# Reading a Strand and a Helix: A Nanobody on an Nmd3 Domain

## The chemical problem

The target is the N-terminal domain-containing protein Nmd3 from *Archaeoglobus*, and the binder is a nanobody, a single antibody domain that reaches its target mainly through three loops. The site joins two unlike surfaces. One is a strand with an acidic loop before it, where backbone groups are open to hydrogen bonding and acidic side chains stand nearby. The other is a helix carrying both lysines and glutamates around a few greasy positions. A binder must satisfy polar groups on the first and cover mixed ground on the second, without burying a charge where nothing answers it.

All structures and binding outcomes described here are computed; none has been measured.

Target sequence: MKANSVKHPAIIQLRGEVGDRVEEVLKIVEKTCSDFEVENDDGVNIYVSDVNEARKVISKIKRVARVSVKMSTKYAGLRRGRVRTLFVYCVRFGYDN

Starting nanobody sequence: QVQLVESGGGLVQAGGSLRLSCAASGRTLLLLVMGWFRQAPGKERESVAAIGLLLGTTHYADSVKGRFTISRDNSKNTVYLQMNSLKPEDTAVYYCAAKYSSSLTDFDNYDYWGQGTQVTVSS

Structure prediction before any mutation:
């Protein structure tokens, strides 16, 4: 599965003890985001078309689960002379031990 | 890694009804959308209906609205297409498809396809 960085400028990564909460999170994403794609590449990655929608999803996740969130940026290439940046939100679910 | 198996096709008279099923197996956990497409001889494949697997939101082609209903049974990883008031123009091979993308109206990004089932509507 491929996501176009121009189309999906934000990535929400689900990490840690996610367990059976994946479906709950995806329902939050679907209710909040106009367009998204998912992949499982050693963890669930959710590619979202709007950074503000991604931040809203994270706020909603925090209301229902204990998580830590780390934001970083990632170079996504050059298009028509402009640097494309991905906003990566790593959402780590609680402790499993 | 996902296999889609259609069933329920056949020959039916105009005005009749037919129900197609599509069972998904394999790595189905993150599938977001399943849909039905059809292709008549000498024509391009076209979207018929799509359903979101999380919330059950649906989309239909204008040519089938009011006559066809897409539905899901997530416990069986299966979607259905109930086809009522069938017309000869509905004659086609019907394909089930599935994807990891959320849009019901982006028809070019489906990841998996079934082998197809023939529907023939006689006048």
């Amino acid at each position: 599965m491929k996501a176009n960085s121009v189309k999906h400028p934000a990535i929400i990564q689900l990490r840690g003890e996610v367990g059976d909460r994946v479906e709950e999170v995806l329902k939050i994403v679907e209710k909040t985001c106009s367009d998204f794609e998912v992949e499982n590449d050693d963890g669930v990655n959710i590619y979202v078309s709007d950074v503000n929608e991604a931040r809203k999803v994270i706020s909603k996740i925090k209301r229902v689960a204990r998580v830590s969130v780390k934001m970083s940026t990632k170079y996504a290439g050059l298009r028509r002379g402009r640097v494309r940046t991905l906003f990566v939100y790593c959402v780590r679910f609680g402790y499993d031990n | 890694q996902v296999q889609l198996v259609e069933s329920g096709g056949g020959l039916v008279q105009a005005g009749g009804s037919l129900r197609l099923s599509c069972a998904a197996s394999g790595r189905t956990l993150l599938l977001l959308v399943m849909g039905w497409f059809r292709q008549a001889p000498g024509k391009e494949r076209e979207s018929v209906a799509a359903i979101g697997l999380l919330l059950g939101t649906t989309h239909y082609a204008d040519s089938v609205k009011g006559r066809f209903t897409i539905s899901r049974d997530n416990s069986k990883n299966t979607v259905y297409l109930q086809m009522n008031s069938l017309k000869p123009e509905d004659t086609a091979v019907y394909y089930c498809a599935a994807k990891y993308s959320s849009s019901l109206t982006d028809f070019d990004n489906y990841d998996y396809w079934g082998q197809g089932t023939q529907v023939t509507v006689s006048s």

Residues are numbered sequentially along each chain, so the nanobody numbers follow no antibody scheme.

In the starting design, the third loop runs beside the target strand. Binder Tyr100 shares a backbone-backbone hydrogen bond with target Val38, Ser102 does the same with Phe36, and Asp106 forms a salt bridge with Lys7. Leu30 and Leu32 of the first loop lie against the strand, while Leu54 and Leu55 of the second loop cover the helix. This design is the first baseline.

## The third loop along the strand

The first candidate carries two edits in the third loop, Tyr100 to Gly and Ser101 to Gln. Together they are predicted to weaken binding severely. In the baseline, Tyr100 pairs with and rests against target Val38, while Ser101 touches Glu37. The model no longer places the edited binder with confidence, so its new contacts cannot be read. Glycine removes a large side chain and adds backbone freedom, which may contribute, but the two edits are not separated. The baseline stands.

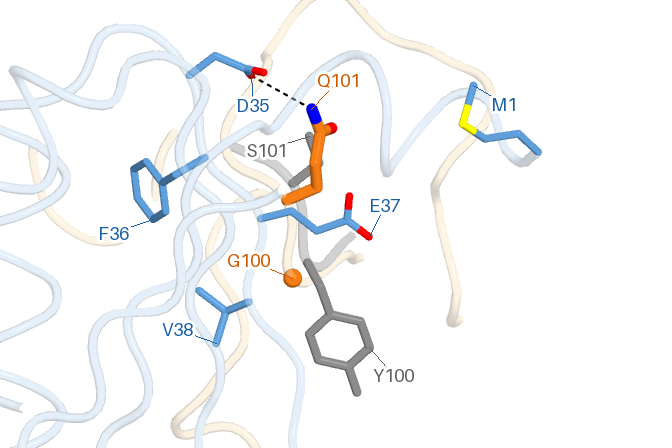
Tyr100 to Gly and Ser101 to Gln, shown with target residues Asp35, Phe36, Glu37 and Val38; the old side chains are gray, the new ones orange and the target's residues blue. In every panel, a dashed line is a polar contact in that particular model; the text goes by what most predictions agree on, which may be fewer bonds.

The next candidate changes Ser102 to Asn, and predicted affinity increases. Serine already pairs with target Phe36 through its backbone and reaches that residue's backbone with its side chain. Asparagine keeps both links, adds a side-chain hydrogen bond to the backbone of Ser34, and touches Asp35. A longer polar side chain probably helps by reaching more of the exposed backbone. Asn102 joins the baseline.

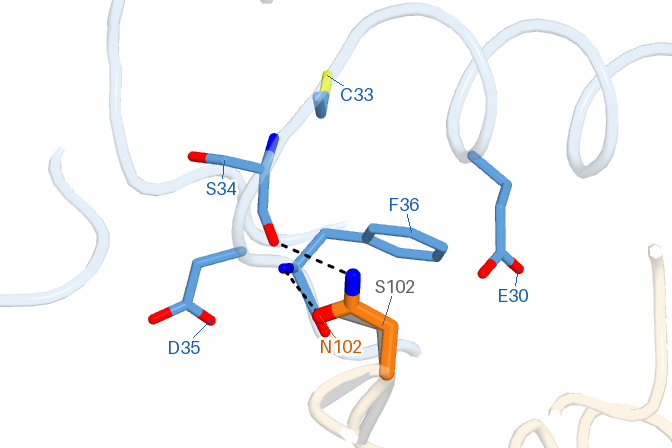
Ser102 to Asn, with target residues Ser34, Asp35 and Phe36.

One position earlier, Ser101 becomes His. The edit is predicted to be beneficial. Serine makes only slight contact with target Phe36 and Glu37; histidine rests against Glu37 and hydrogen-bonds to Asp35. The likely gain is a polar partner for an acidic residue that serine leaves unanswered. His101 is carried forward alongside Asn102.

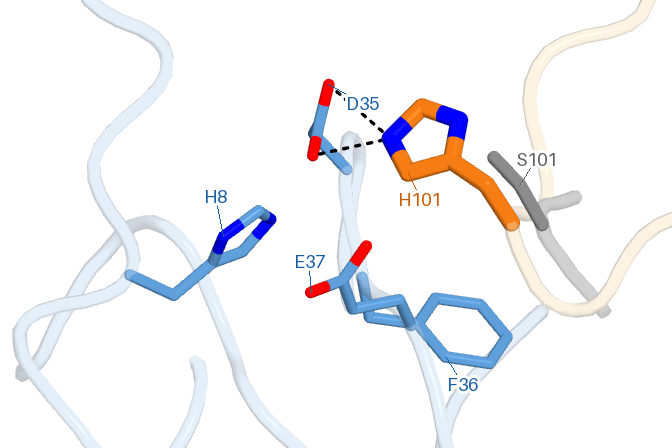
Ser101 to His, with target residues Asp35, Phe36 and Glu37.

Another candidate pairs His101 to Ser with Asn109 to Asp, also in the third loop. This pair is predicted to diminish binding. Residue 101 keeps its contact with target Glu37 but gives up the hydrogen bond to Asp35, a plausible source of the loss. Residue 109 has no steady target contact before or after, so its share is unknown. Neither edit is kept.

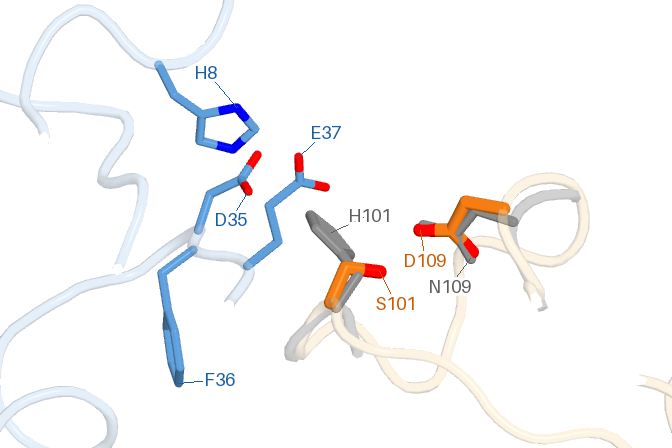
His101 to Ser and Asn109 to Asp, with target residues Asp35, Phe36 and Glu37.

Tyr100 to Phe comes next, removing a single hydroxyl. The edit is predicted to be neutral. Both side chains rest on target Val38, and the backbone pairing there is unchanged. The hydroxyl appears to do little, since no contact depends on it. The baseline keeps Tyr100.

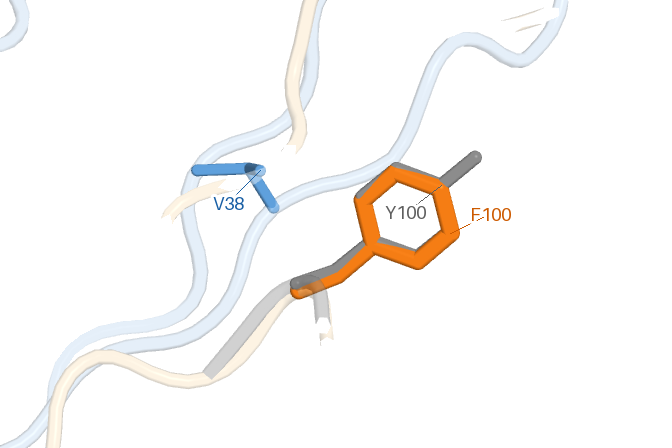
Tyr100 to Phe, with target residue Val38.

## The second loop over the helix

Here Leu55 to Phe in the second loop is combined with Asn109 to Asp in the third. The pair is predicted to strengthen binding. Leu55 covers target Glu30 and Lys31; Phe55 covers both and also reaches Lys27. A larger aromatic side chain can shield more of the helix, a likely contribution. Residue 109 still has no steady contact, and binder Asp106 now lies close to target Asp35, a like-charge pairing that should not help. Because the edits arrive together, the gain cannot be assigned to Phe55 alone. Both enter the baseline, which now holds Phe55, His101, Asn102 and Asp109.

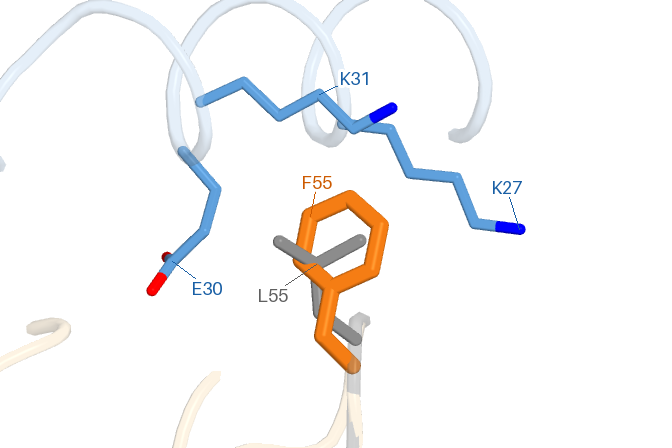
Leu55 to Phe, with target residues Lys27, Glu30 and Lys31.

## The third loop and its supports

Tyr100 to Phe is tried again on this new baseline. Once more, predicted affinity stays about the same. Phenylalanine preserves the backbone pairing and the side-chain contact with target Val38, consistent with a hydroxyl that carries little weight. Tyr100 remains.

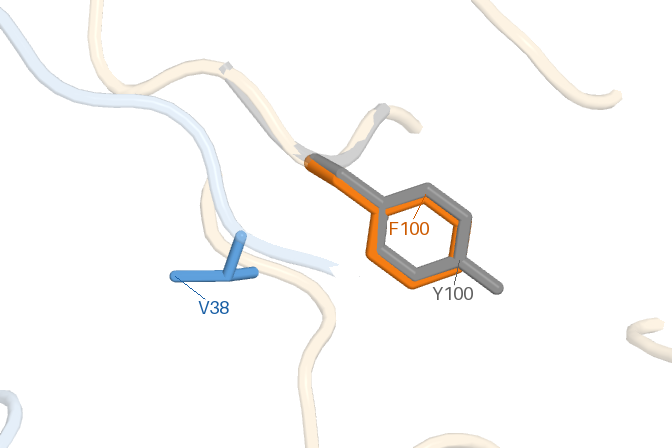
Tyr100 to Phe on the updated baseline, with target residue Val38.

The following candidate repeats Tyr100 to Phe and adds Thr105 to Ser. Predicted affinity decreases sharply, and the binder has no reliable placement. Since Phe100 alone is neutral on this same baseline, the loss appears only once Ser105 is added. Thr105 makes no steady target contact, so the contacts do not explain why. Both edits are dropped.

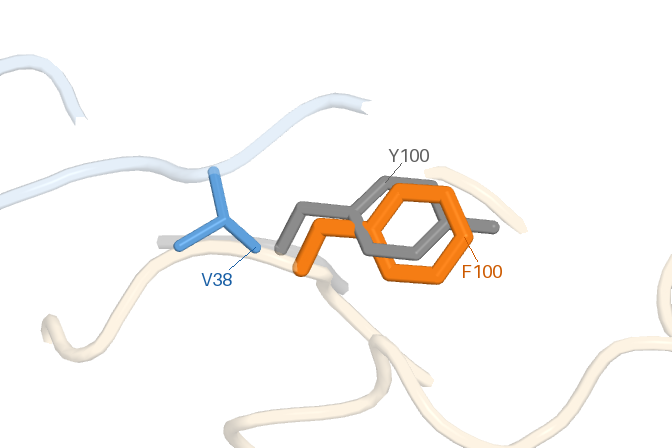
Tyr100 to Phe laid onto the earlier design's pose, with target residue Val38.

Next, Leu29 to Gln in the first loop accompanies His101 to Glu in the third. The combination is predicted to be strongly deleterious. Leu29 has no steady target contact, whereas His101 hydrogen-bonds to target Asp35 and rests against Asp35 and Glu37. Glutamate would bring negative charge toward two acids, so repulsion is a reasonable suspicion. With no dependable pose and two edits at once, it remains a suspicion, and the baseline is unchanged.

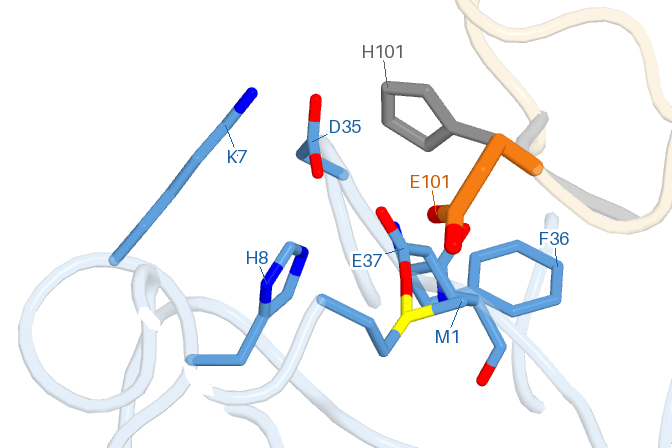
His101 to Glu laid onto the earlier design's pose, with target residues Lys7, Asp35 and Glu37.

## The first loop and its partners

A candidate now joins Leu32 to Ile in the first loop with Asn102 to Phe in the third. Together they are predicted to weaken binding greatly. Leu32 rests on target Phe36 and Val38, and isoleucine is similarly greasy. Asn102 makes side-chain hydrogen bonds to the backbone of Ser34 and Phe36, which phenylalanine cannot make. That lost polarity may matter most, but the pairing of edits leaves it unproven, and the new pose is too uncertain to inspect. Leu32 and Asn102 stay.

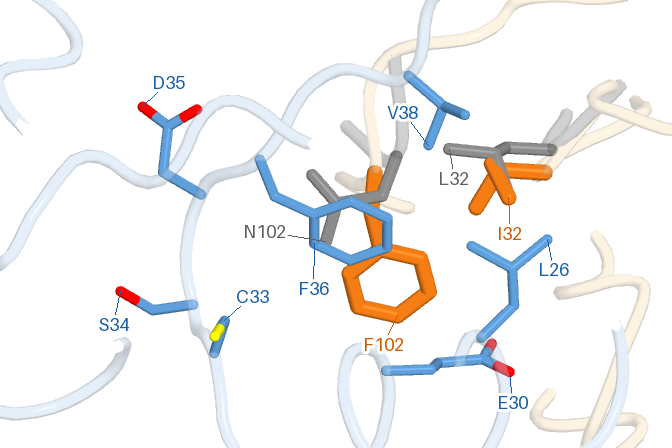
Leu32 to Ile and Asn102 to Phe, with target residues Ser34, Asp35, Phe36 and Val38.

Leu29 to Ser is then tested by itself. It is predicted to be neutral. Leucine has no steady target contact here, and serine only grazes target Leu26. With so little contact on either side of the edit, a small effect is unsurprising. The baseline keeps Leu29.

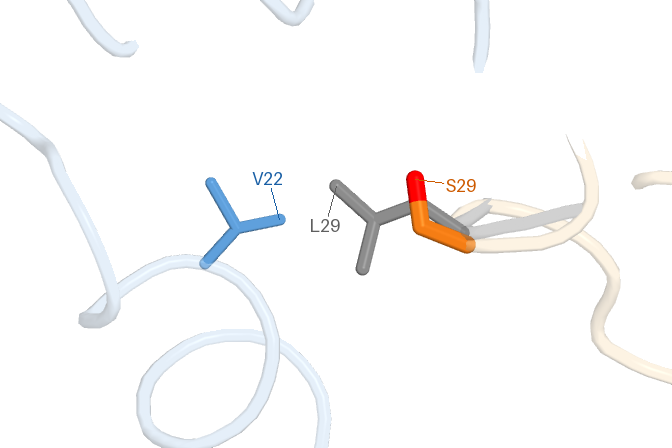
Leu29 to Ser, with target residue Val22.

The next pair spans two loops: Leu30 to Lys in the first and Leu54 to Tyr in the second. It is predicted to diminish binding drastically. Leu30 rests on target Asn40 and Val44, while Leu54 covers Leu26, Lys27 and Glu30. Lysine places a charge where a greasy side chain met Val44, and tyrosine is bulkier than leucine; either could disturb the fit. No trustworthy pose separates these possibilities, and both leucines are retained.

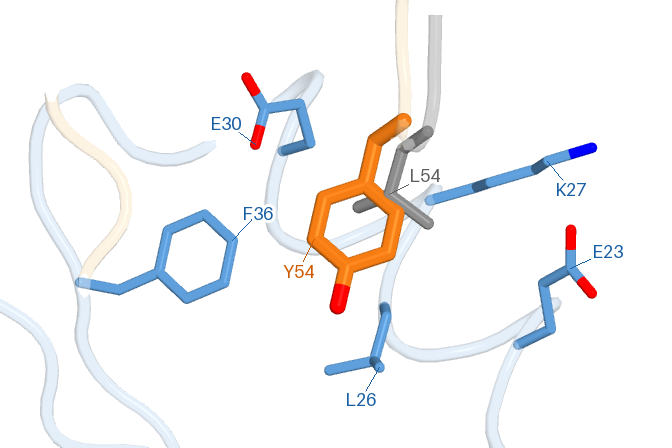
Leu54 to Tyr laid onto the earlier design's pose, with target residues Leu26, Lys27 and Glu30.

## The acidic loop beside the strand

His101 to Phe keeps an aromatic ring but removes its polar nitrogens. Predicted affinity decreases by a large margin, and the model settles on no clear placement. The baseline histidine hydrogen-bonds to target Asp35 and touches Glu37. Phenylalanine cannot form that hydrogen bond, which suggests that an aromatic ring alone is not enough beside these acids. His101 stays.

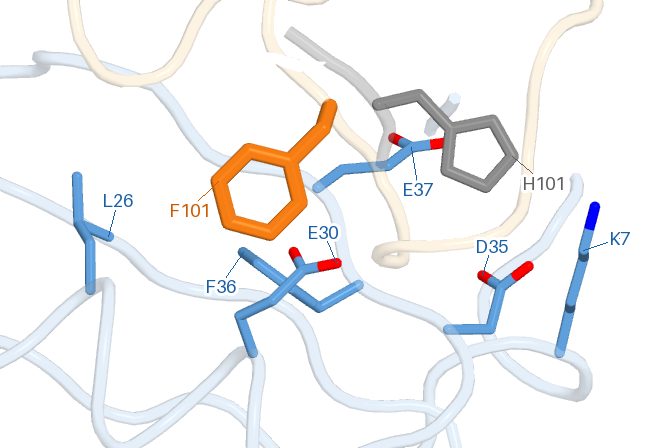
His101 to Phe laid onto the earlier design's pose, with target residues Asp35, Phe36 and Glu37.

His101 to Ser now appears without a companion edit. It is predicted to weaken binding. Serine still touches target Glu37 but loses its hydrogen bond and contact with Asp35. The like-charge approach of binder Asp106 to Asp35 also disappears, yet that apparent relief does not rescue the candidate. The missing hydrogen bond is the simplest explanation. Histidine is kept.

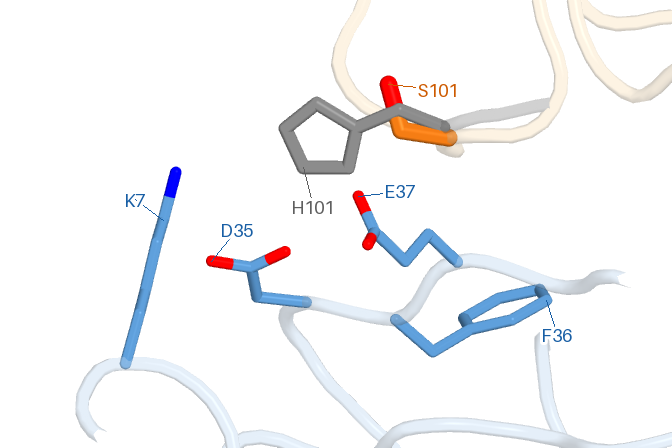
His101 to Ser, with target residues Asp35, Phe36 and Glu37.

At the neighboring position, Asn102 to Ser is also tested alone. The edit is predicted to be deleterious, though not drastically so. Serine retains the backbone pairing and the side-chain hydrogen bond at target Phe36, but loses the link to the Ser34 backbone and the contact with Asp35. The shorter side chain probably reaches too little of the loop. Asn102 remains in the baseline.

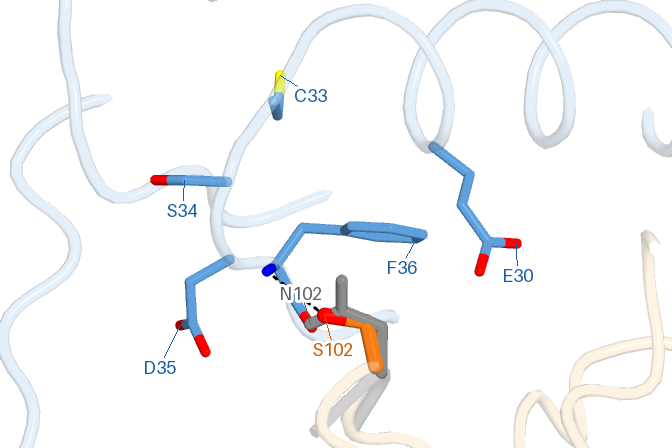
Asn102 to Ser, with target residues Ser34, Asp35 and Phe36.

Leu30 to Phe in the first loop is next combined with Asn102 to His in the third. The pair is predicted to weaken binding severely. Leu30 meets target Asn40 and Val44; Asn102 serves the backbone of Ser34 and Phe36. Both replacements are larger, so crowding is possible at either site, but the uncertain pose cannot show which matters. The baseline holds.

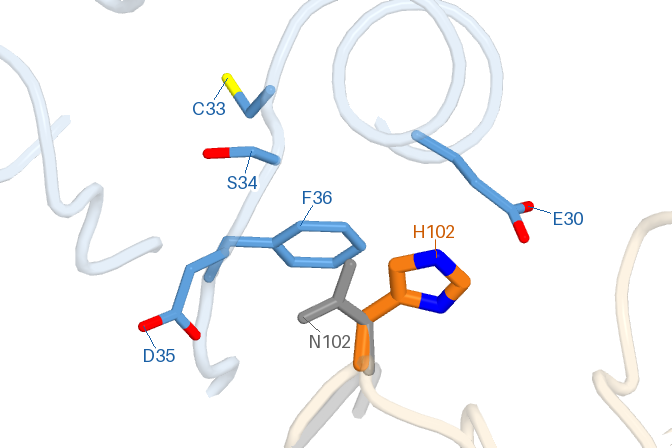
Asn102 to His, with target residues Ser34, Asp35 and Phe36.

## The far end of the strand

Leu30 to Asp is a single edit in the first loop. Its predicted effect is strongly deleterious, with no confident placement of the binder. Leucine offers target Val44 a greasy surface and also rests on Asn40. Aspartate offers a negative charge instead, a poor match for valine and a likely reason for the loss. Leu30 is retained.

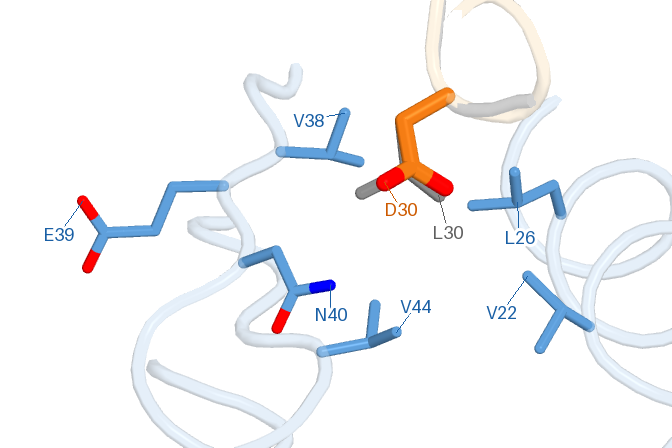
Leu30 to Asp laid onto the earlier design's pose, with target residues Val38, Glu39, Asn40 and Val44.

Finally, Tyr100 to Lys replaces an aromatic side chain with a positively charged one. It is predicted to be neutral. Lysine keeps the backbone pairing and contact with target Val38 and gains a salt bridge with Glu39. That bridge may merely offset what is lost with the tyrosine ring. The edit is not carried forward.

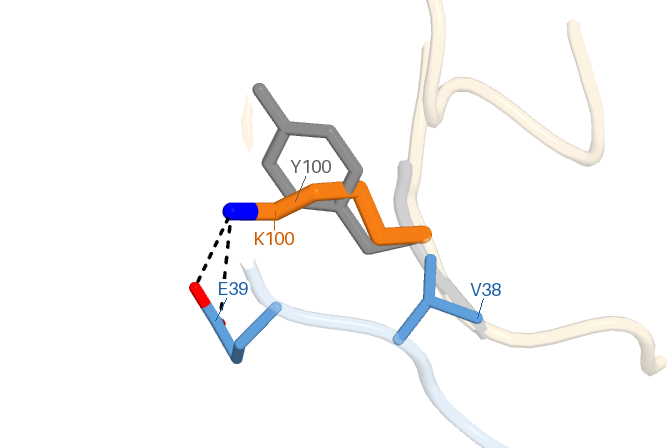
Tyr100 to Lys, with target residues Val38 and Glu39.

The overall best is therefore the baseline carrying Leu55 to Phe, Ser101 to His, Ser102 to Asn and Asn109 to Asp. It is predicted to bind far more strongly than the starting design, and its modelled interface is confident.

Final nanobody sequence: QVQLVESGGGLVQAGGSLRLSCAASGRTLLLLVMGWFRQAPGKERESVAAIGLLFGTTHYADSVKGRFTISRDNSKNTVYLQMNSLKPEDTAVYYCAAKYHNSLTDFDDYDYWGQGTQVTVSS

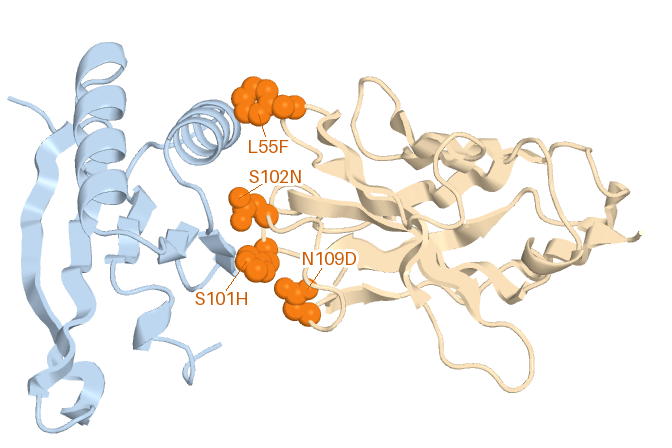
The whole final complex, with the target pale blue, the binder pale orange, and the side chains that differ from the start shown as orange spheres.

## What this target wants from a binder

The predictions favor a third loop that pairs with the target strand and answers the polar loop before it. Position 102 wants a side chain like asparagine, able to hydrogen-bond to the backbone of target Ser34 and Phe36; serine does this less fully. Position 101 favors histidine, which hydrogen-bonds to Asp35. Serine and phenylalanine are each predicted to be worse there, and glutamate is a doubtful choice beside two acids, though it was tested only with another edit.

Position 100 is more permissive. Tyrosine, phenylalanine and lysine are predicted to perform alike while keeping the backbone pairing with Val38. Glycine is best avoided, with the caution that it was tried only alongside a change at 101.

Across the helix, a large aromatic side chain at position 55 is favored over Lys27, Glu30 and Lys31, although its benefit was never separated from the edit at 109. Leucines at 30, 32 and 54 supply the greasy contacts. Aspartate at 30 is clearly disfavored; the other replacements at these three positions were tested only in failing pairs, so they call for caution rather than a firm rule.

Two warnings remain. Thr105 makes no steady target contact, yet changing it to serine coincides with a large predicted loss, so a residue outside the contact list is not automatically free to change. And binder Asp106 lies close to target Asp35 in the final model, an unfavorable like-charge pairing that a designer might examine next.